# Side-chain swaps in a minibinder against a Rotaria UBC core domain

The binder covers the outer face of a β-sheet on its target, a UBC core domain-containing protein from Rotaria. This surface mixes aliphatic and small polar side chains, with acidic residues along one edge and the end of the C-terminal helix at the other. The binder is a helical miniprotein of 92 residues that makes most of its contacts through its first two helices.

Target sequence: MSLVRILKEIRDLEGGSAETNLTIGPAQENPDPLHYQATMIGPNGSPFEDGIYVLDILFRENHPFSPPIIKCLTRTFHPNIDEDGNIYVDVLHHNWDPSLTIEKTLLSIQSILSSPDVDTPSSGNSTAAYVFLQNRTEYETIARECTQKYAM

Starting binder sequence: PSAKMRQEAKLLLKASRNYVERYEEGKEPPFPARVVFAIVLHRAKKEGKSDPAVRRLYEKLDRLNEEYKRSGDGYRLFKKTIAAVEKFLREN

The two are predicted to dock like this:
């Protein structure tokens, strides 16, 4: 049941709109049906614009009843992504719902790149959150520099 | 070729060029290029079953991947990838 659902979600994303700027494929040449990698292009108008953000995706065996484990492998400067690549977005944690698909989950992550969640303390990168709140120009300069260095 | 295949080929071209440029400048090459390569290789394998132009791209990328596995030479991999993907995009 989980594998059939996972394969349908992967197929739907593979056939999805080019406008989402999302790609996905198996994480390894000898595929593990639970393990994928995706690329996400940083949103236009954000300091992540044109960056290529690699996500490592591990579905759990009880999918869709637990969220997939998703890490950002591309180093970035963002309030909701810590230096180990853990992503602090609600749909991956307390707001996971079995009706969510991998495409919707990835779109939520892409959206947080443009709109960081700084309302919840102690999530992600506290330095990035502090700079975001105190000096937006400095935030965008640092984040854009990081995009150019690590995500291009 | 499908719109998605062309989009992913363009992404691979961009990532490959960035890799080569950083390498030639003596900088650490960008991490994403190998992942983009793997994803595009996978799509090209699938779409190449029904599209001869995509099949030719797949076969070239697959050979380059096998060469890379033996050499570990990412610079050579992405220089040759640029040529292959440019040809594919020019012709399709």
């Amino acid at each position: 049941m989980s594998l059939v659902r996972i394969l349908k979600e992967i197929r739907d994303l593979e056939g999805g709109s080019a406008e989402t700027n999302l790609t996905i494929g198996p994480a390894q040449e000898n595929p593990d049906p639970l393990h994928y990698q995706a690329t996400m292009i940083g949103p236009n108008g954000s300091p992540f614009e044109d960056g290529i953000y690699v996500l490592d995706i591990l579905f759990r065996e009880n999918h869709p009843f637990s969220p997939p484990i998703i890490k950002c492998l591309t180093r970035t400067f963002h309030p909701n992504i810590d230096e180990d690549g853990n992503i602090y977005v609600d749909v991956l944690h307390h707001n996971w719902d079995p009706s969510l698909t991998i495409e919707k989950t990835l779109l939520s992550i892409q959206s947080i790149l443009s709109s960081p969640d700084v309302d919840t303390p102690s999530s992600g990168n506290s330095t990035a959150a502090y700079v975001f709140l105190q000096n937006r120009t400095e935030y965008e300069t640092i984040a854009r520099e990081c995009t150019q260095k690590y995500a291009m | 070729p499908s719109a998605k295949m062309r989009q992913e080929a363009k992404l691979l071209l961009k990532a490959s060029r960035n890799y080569v440029e950083r390498y030639e400048e003596g900088k650490e090459p960008p991490f994403p290029a190998r992942v983009v390569f793997a994803i595009v290789l996978h799509r090209a394998k699938k779409e190449g079953k029904s599209d001869p132009a995509v099949r030719r791209l797949y076969e070239k990328l697959d050979r380059l991947n096998e060469e890379y596995k033996r050499s570990g030479d990412g610079y050579r991999l992405f220089k040759k990838t640029i040529a292959a993907v440019e040809k594919f995009l020019r012709e399709n």

All structures and effects on binding described here are computed, and none has been measured. Each mutant carries one swap in the binder and is compared with the running best, the design from which it is made.

## p.Arg22Pro

Binder Arg22, in helix 1, hydrogen-bonds to the backbone of target Gln148 and Lys149. Replacing it with proline is predicted to weaken binding. Pro22 has no lasting target contact, and binder Pro32 loses target Ile52. Proline lacks a backbone NH, so it may distort the helix as well as removing the hydrogen bonds.

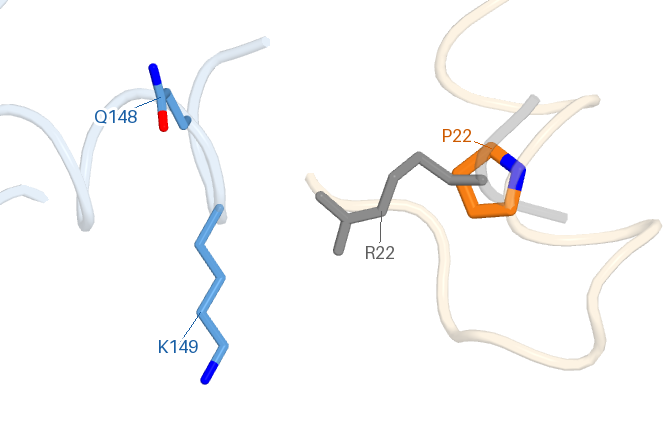
The p.Arg22Pro site beside target Gln148 and Lys149, with the old side chain in gray, the new one in orange and target residues in blue. These views use one predicted model apiece and draw its polar contacts as dashes; the text goes by what most predictions agree on, which may be fewer bonds.

## p.Glu8Thr

Binder Glu8, in helix 1, rests against target Thr23. With threonine here, predicted binding is essentially unchanged, and the swap is not kept. Thr8 makes the same contact, suggesting that it needs no negative charge. Binder Lys4 gains a hydrogen bond to the backbone of target Ser17, without evident benefit.

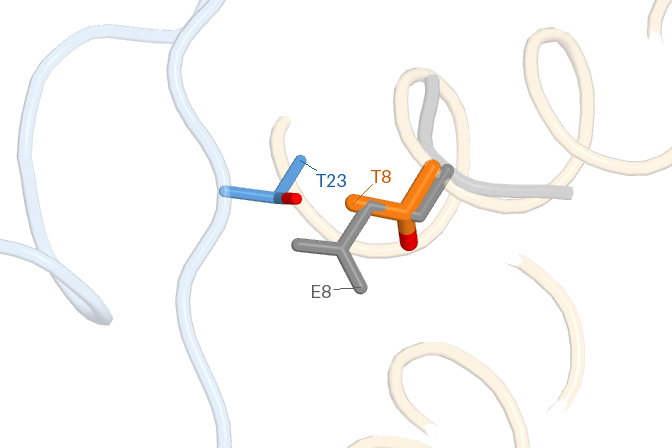
The p.Glu8Thr site with target Thr23.

## p.His42Gln

In helix 2, binder His42 lies against target Pro26. The swap to glutamine is computed to be strongly unfavorable. Gln42 still meets Pro26, but binder Lys4 and Ile39 lose their packing against target Ala18 and Ala38, respectively. A flat imidazole may seat against the proline ring better than a flexible amide does.

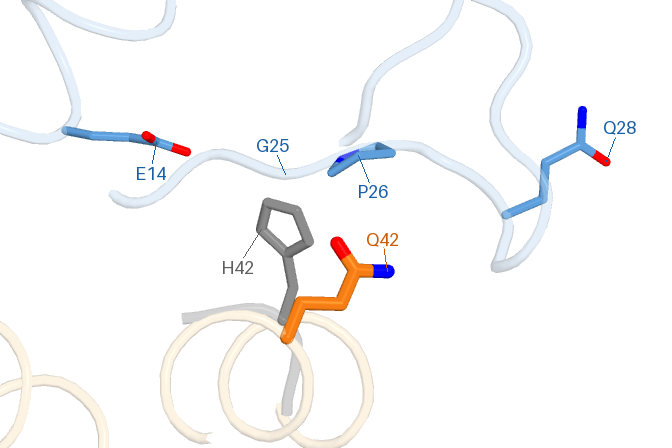
The p.His42Gln site with target Glu14, Gly25, Pro26 and Gln28.

## p.Pro32Ser

Binder Pro32, early in helix 2, contacts target Ile52, Val54 and Ala151. Serine is predicted to strengthen binding, and this mutant becomes the running best. Ser32 retains only Ile52, while binder Lys14 gains contact with that residue and binder Ile39 trades target Ala38 for Thr23. Removing the rigid ring may let both helices settle better on the sheet.

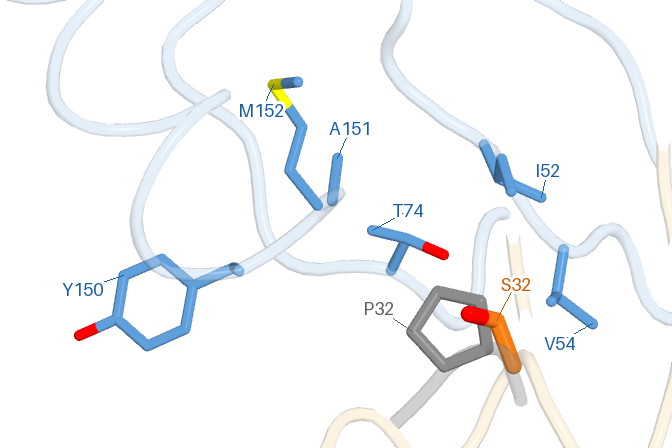
The p.Pro32Ser site with target residues including Ile52, Val54 and Ala151.

## p.Ala15Leu

Binder Ala15, in helix 1, only grazes target Ile52. Predicted binding is weaker with leucine. Leu15 packs against Ile52, but binder Lys14 loses both its contact there and its hydrogen bond to the backbone of target Asp50. The larger side chain appears to displace its neighbor.

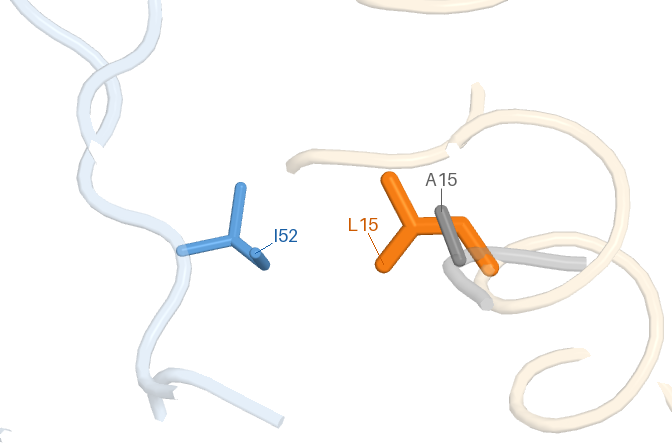
The p.Ala15Leu site with target Ile52.

## p.Ala15Val

The same alanine, at the fringe of target Ile52, now becomes valine. The swap is computed to be neutral, so Ala15 stays. Val15 also just brushes Ile52, and binder Lys14 loses its packing there but keeps its hydrogen bond. The site seems to tolerate modest bulk without profiting from it.

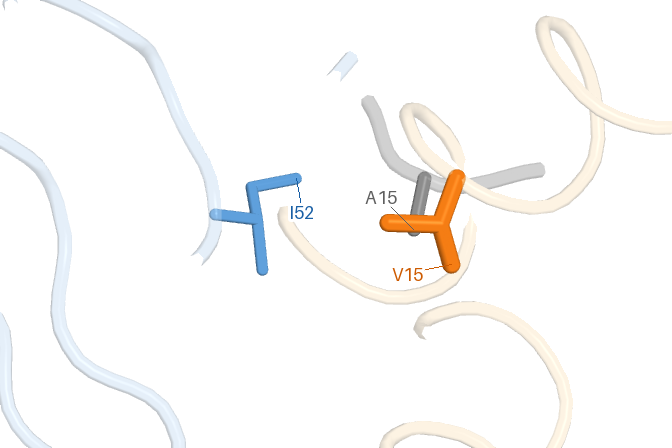
The p.Ala15Val site with target Ile52.

## p.Glu21Arg

Binder Glu21, in helix 1, has no persistent contact with the target. The swap to arginine is computed to be favorable and joins Ser32 in the running best. Arg21 hydrogen-bonds to the backbone of target Met152, the last residue of the modelled chain. A long, cationic donor probably suits the oxygens of this terminus better than an acid does.

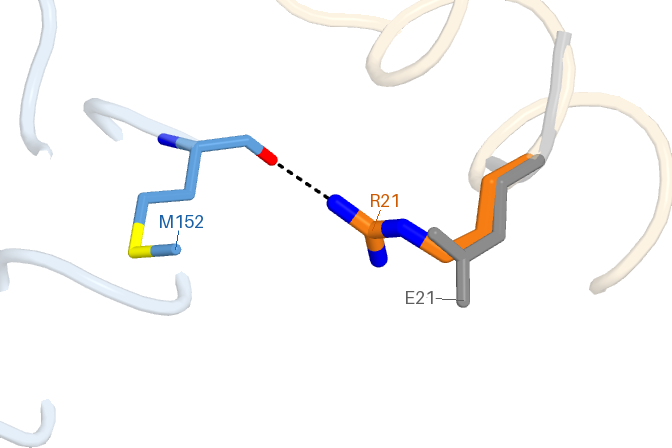
The p.Glu21Arg site with target Met152.

## p.Arg22Asp

In the running best, binder Arg22 hydrogen-bonds to the backbone of target Gln148, Lys149 and Met152. Aspartate is predicted to weaken binding greatly. Asp22 loses these bonds and hardly reaches Met152. Its negative charge is probably repelled by the carbonyl oxygens exposed at the end of the target helix.

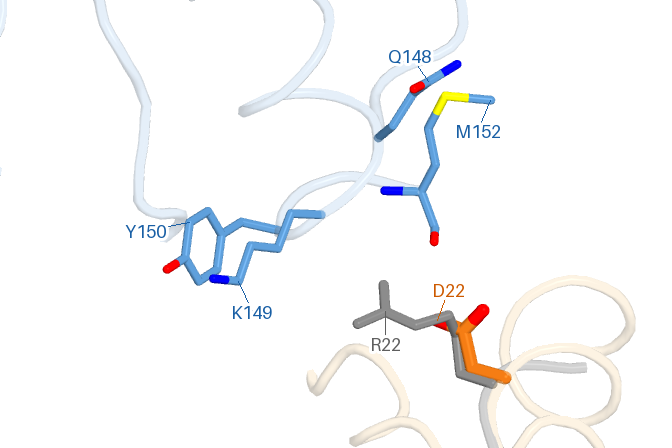
The p.Arg22Asp site with target Gln148, Lys149, Tyr150 and Met152.

## p.Ser32Gln

Binder Ser32 sits against target Ile52. Glutamine leaves predicted binding about the same, and serine is retained. Gln32 hydrogen-bonds to the backbone of target Ile52 and Tyr150 and packs against Ile52 and Val54, while binder Gln7 loses its backbone bond to target Ala18. That loss, or the cost of ordering a longer side chain, may offset the gains.

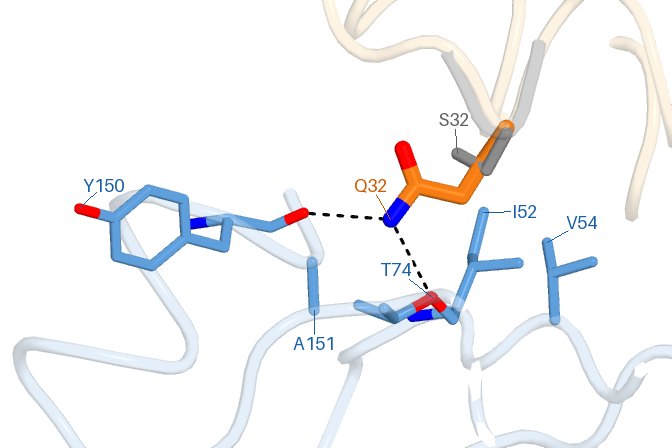
The p.Ser32Gln site with target residues including Ile52, Val54 and Tyr150.

## p.Arg21Phe

Binder Arg21 donates a hydrogen bond to the backbone of target Met152. With phenylalanine in its place, predicted binding is weaker. Phe21 finds no stable partner on the target. The ring offers neither a charge nor a donor, which supports a polar role for Arg21.

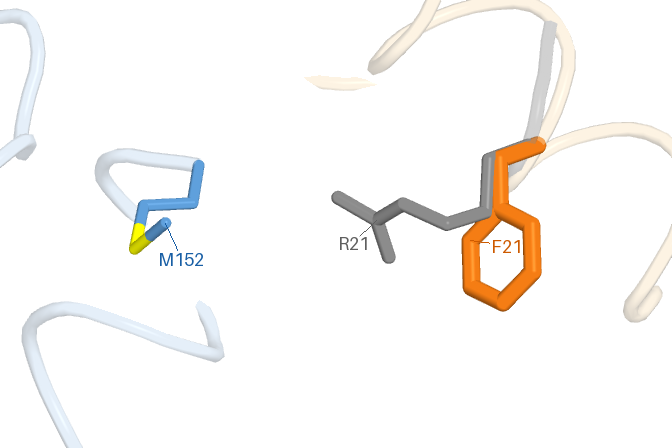
The p.Arg21Phe site with target Met152.

## p.Leu11Trp

Binder Leu11, in helix 1, nestles against target Ile41 and Ile52. Tryptophan is computed to be highly unfavorable. Trp11 keeps Ile41 but leaves Ile52 for target Asn21 and Thr23, and binder Val35 picks up target Gln37. Binder Gln7 loses its hydrogen bond to target Ala18, and binder Arg22 loses those to Gln148 and Met152. Such widespread changes suggest that the bulky indole shifts helix 1.

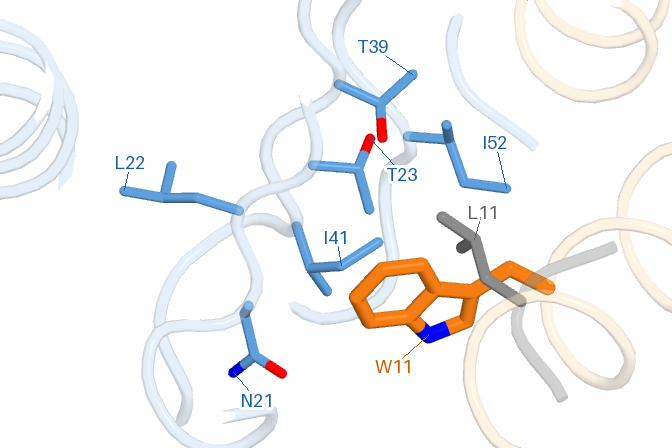
The p.Leu11Trp site with target residues including Asn21, Thr23, Ile41 and Ile52.

## p.Lys4Met

Near the start of helix 1, binder Lys4 hydrogen-bonds to the backbone of target Leu22. Methionine makes no appreciable difference to predicted binding and is not carried forward. Met4 instead lies against target Glu14 and Ser17, so new packing may compensate for the lost bond.

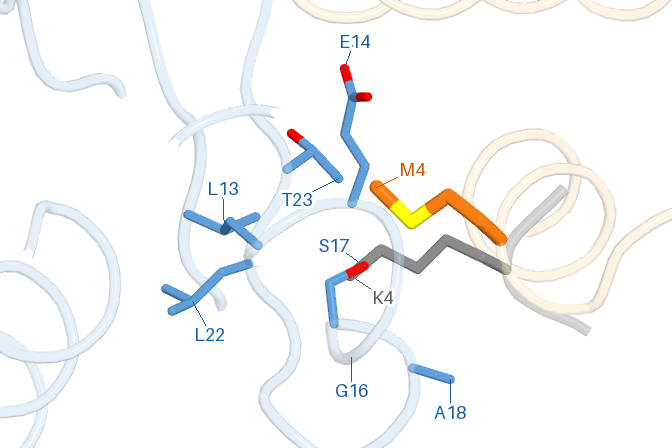
The p.Lys4Met site with target residues including Glu14, Ser17 and Leu22.

## p.Asn18Leu

Binder Asn18, in helix 1, contacts target Met152. Predicted binding is much weaker with leucine. Leu18 still touches Met152, but binder Arg21 loses its hydrogen bond to that residue and binder Arg43 its packing against target Glu14. A nonpolar side chain may disturb the polar arrangement around the terminus, although the contacts do not fully explain so large an effect.

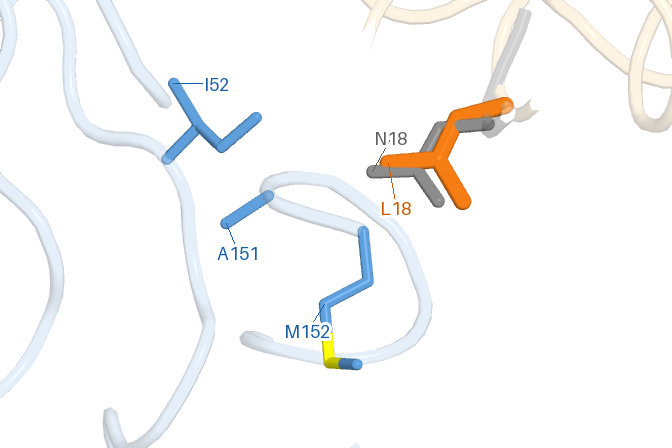
The p.Asn18Leu site with target Ile52, Ala151 and Met152.

## p.Lys14Leu

Binder Lys14, in helix 1, hydrogen-bonds to the backbone of target Asp50 and lies along Asp50 and Ile52. The swap to leucine is computed to be roughly neutral, and lysine stays. Leu14 keeps only Ile52, and binder Arg22 loses its bond to target Gln148. Nonpolar contact with Ile52 may make up for the missing polar interactions.

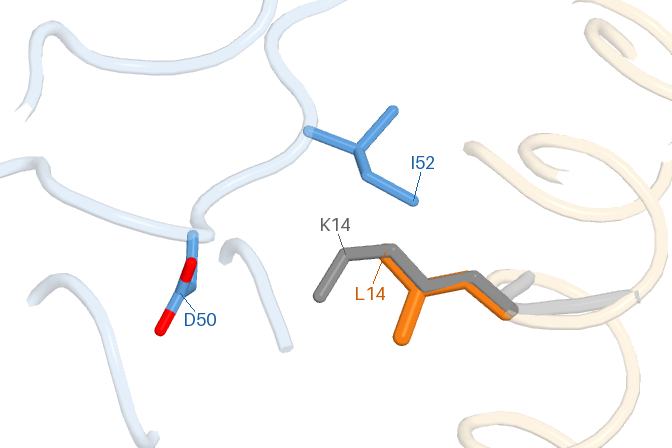
The p.Lys14Leu site with target Asp50 and Ile52.

## p.His42Met

Binder His42, which rests on target Pro26, is changed to methionine. This is predicted to weaken binding. Met42 maintains the Pro26 contact and nothing else is lost, so the contacts alone offer no explanation. Taken with the glutamine mutant, the result suggests a preference for the histidine ring over a flexible chain.

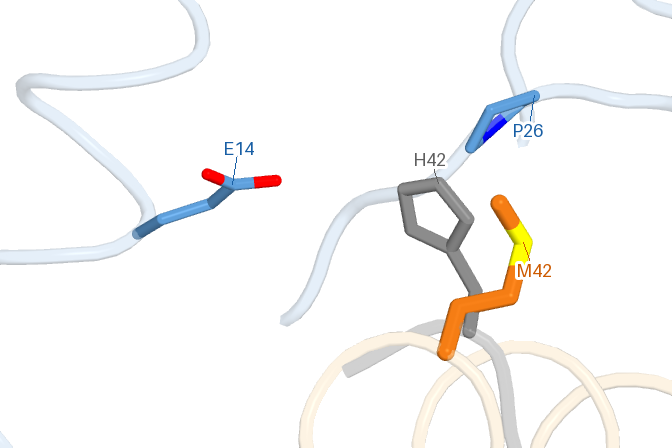
The p.His42Met site with target Glu14 and Pro26.

## p.Arg22Glu

Glutamate replaces binder Arg22, the donor to the backbone of target Gln148, Lys149 and Met152. The swap is computed to be unfavorable. Glu22 makes no sustained target contact, binder Arg21 loses its bond to Met152, and binder Lys14 comes away from target Ile52. As with aspartate, an acid probably conflicts with the partial negative charge at the helix end.

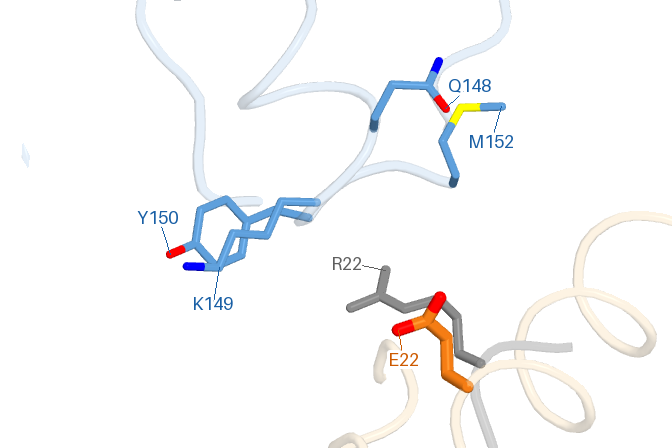
The p.Arg22Glu site with target Gln148, Lys149, Tyr150 and Met152.

## p.Arg22Met

Binder Arg22, with the same backbone bonds, is next exchanged for methionine. Predicted binding stays about level, and the running best is unchanged. Met22 only skims target Lys149, and binder Lys14 and Arg21 lose the same contacts as in the glutamate mutant. The contacts do not explain this tolerance. It suggests that the acids and proline suffer more from charge or helix distortion than from lost hydrogen bonds.

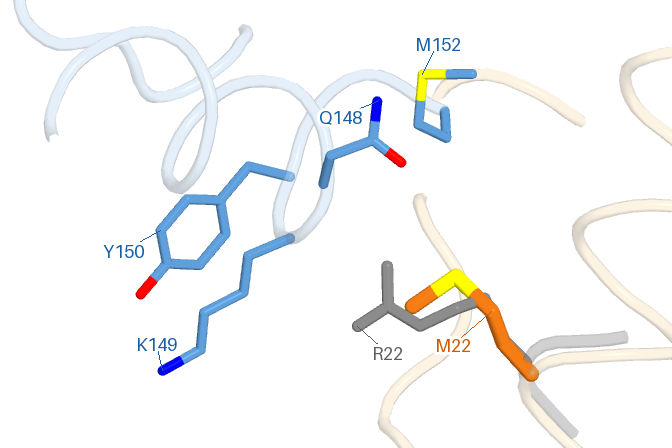
The p.Arg22Met site with target Gln148, Lys149, Tyr150 and Met152.

## p.Arg22Lys

Lysine takes the place of binder Arg22, which bonds to the backbone of target Gln148, Lys149 and Met152. Predicted binding is stronger, and the mutant becomes the running best. Lys22 bonds to the same residues, so no new partner accounts for the gain. Its compact ammonium group may fit among the carbonyl oxygens better than the broad guanidinium does.

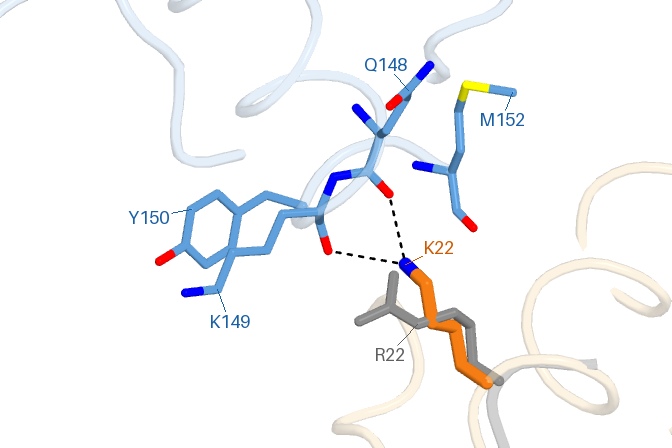
The p.Arg22Lys site with target Gln148, Lys149, Tyr150 and Met152.

## The design carrying p.Glu21Arg, p.Arg22Lys and p.Pro32Ser

The best design overall combines these three swaps. Its predicted binding is far stronger than that of the starting design, and its interface is modelled with confidence.

Final binder sequence: PSAKMRQEAKLLLKASRNYVRKYEEGKEPPFSARVVFAIVLHRAKKEGKSDPAVRRLYEKLDRLNEEYKRSGDGYRLFKKTIAAVEKFLREN

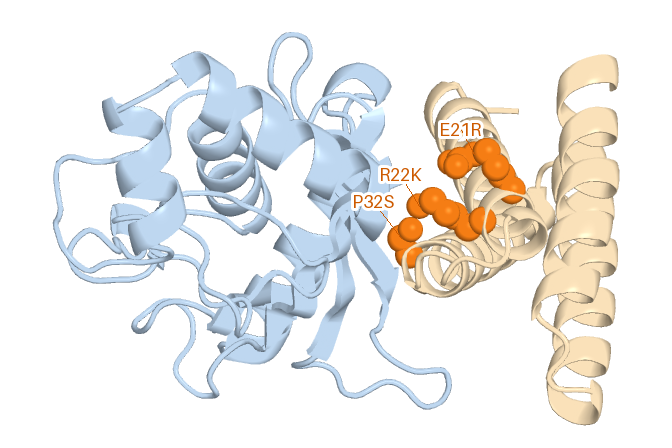
The whole final complex, with the target in pale blue, the binder in pale orange and the side chains that differ from the start as orange spheres.

At the end of the target's C-terminal helix, the predictions favor cationic hydrogen-bond donors: lysine at binder position 22 and arginine at 21, with the small, polar Asn18 alongside. They disfavor acids at 21 and 22, proline at 22, phenylalanine at 21 and leucine at 18. If the natural target continues beyond Met152, the preferences here could differ.

Over the sheet, the predictions favor side chains of moderate size. Binder Leu11 covers target Ile52, while Phe31, Val35 and Ile39, which are not varied, supply further nonpolar packing. Position 32 does better with serine or glutamine than with proline, and position 15 accepts alanine or valine. Tryptophan at 11 and leucine at 15 are best avoided, since their new contacts come at the expense of others.

At the acidic edge, the predictions favor histidine at binder position 42 against target Pro26, over either glutamine or methionine. Binder Lys46 and Lys69 form modelled salt bridges with target Glu14 and Glu29, respectively, though their contribution is untested. Binder positions 4, 8 and 14 each tolerate the one alternative tried, whereas predicted binding is most sensitive to the side chains at 11, 18, 22 and 42.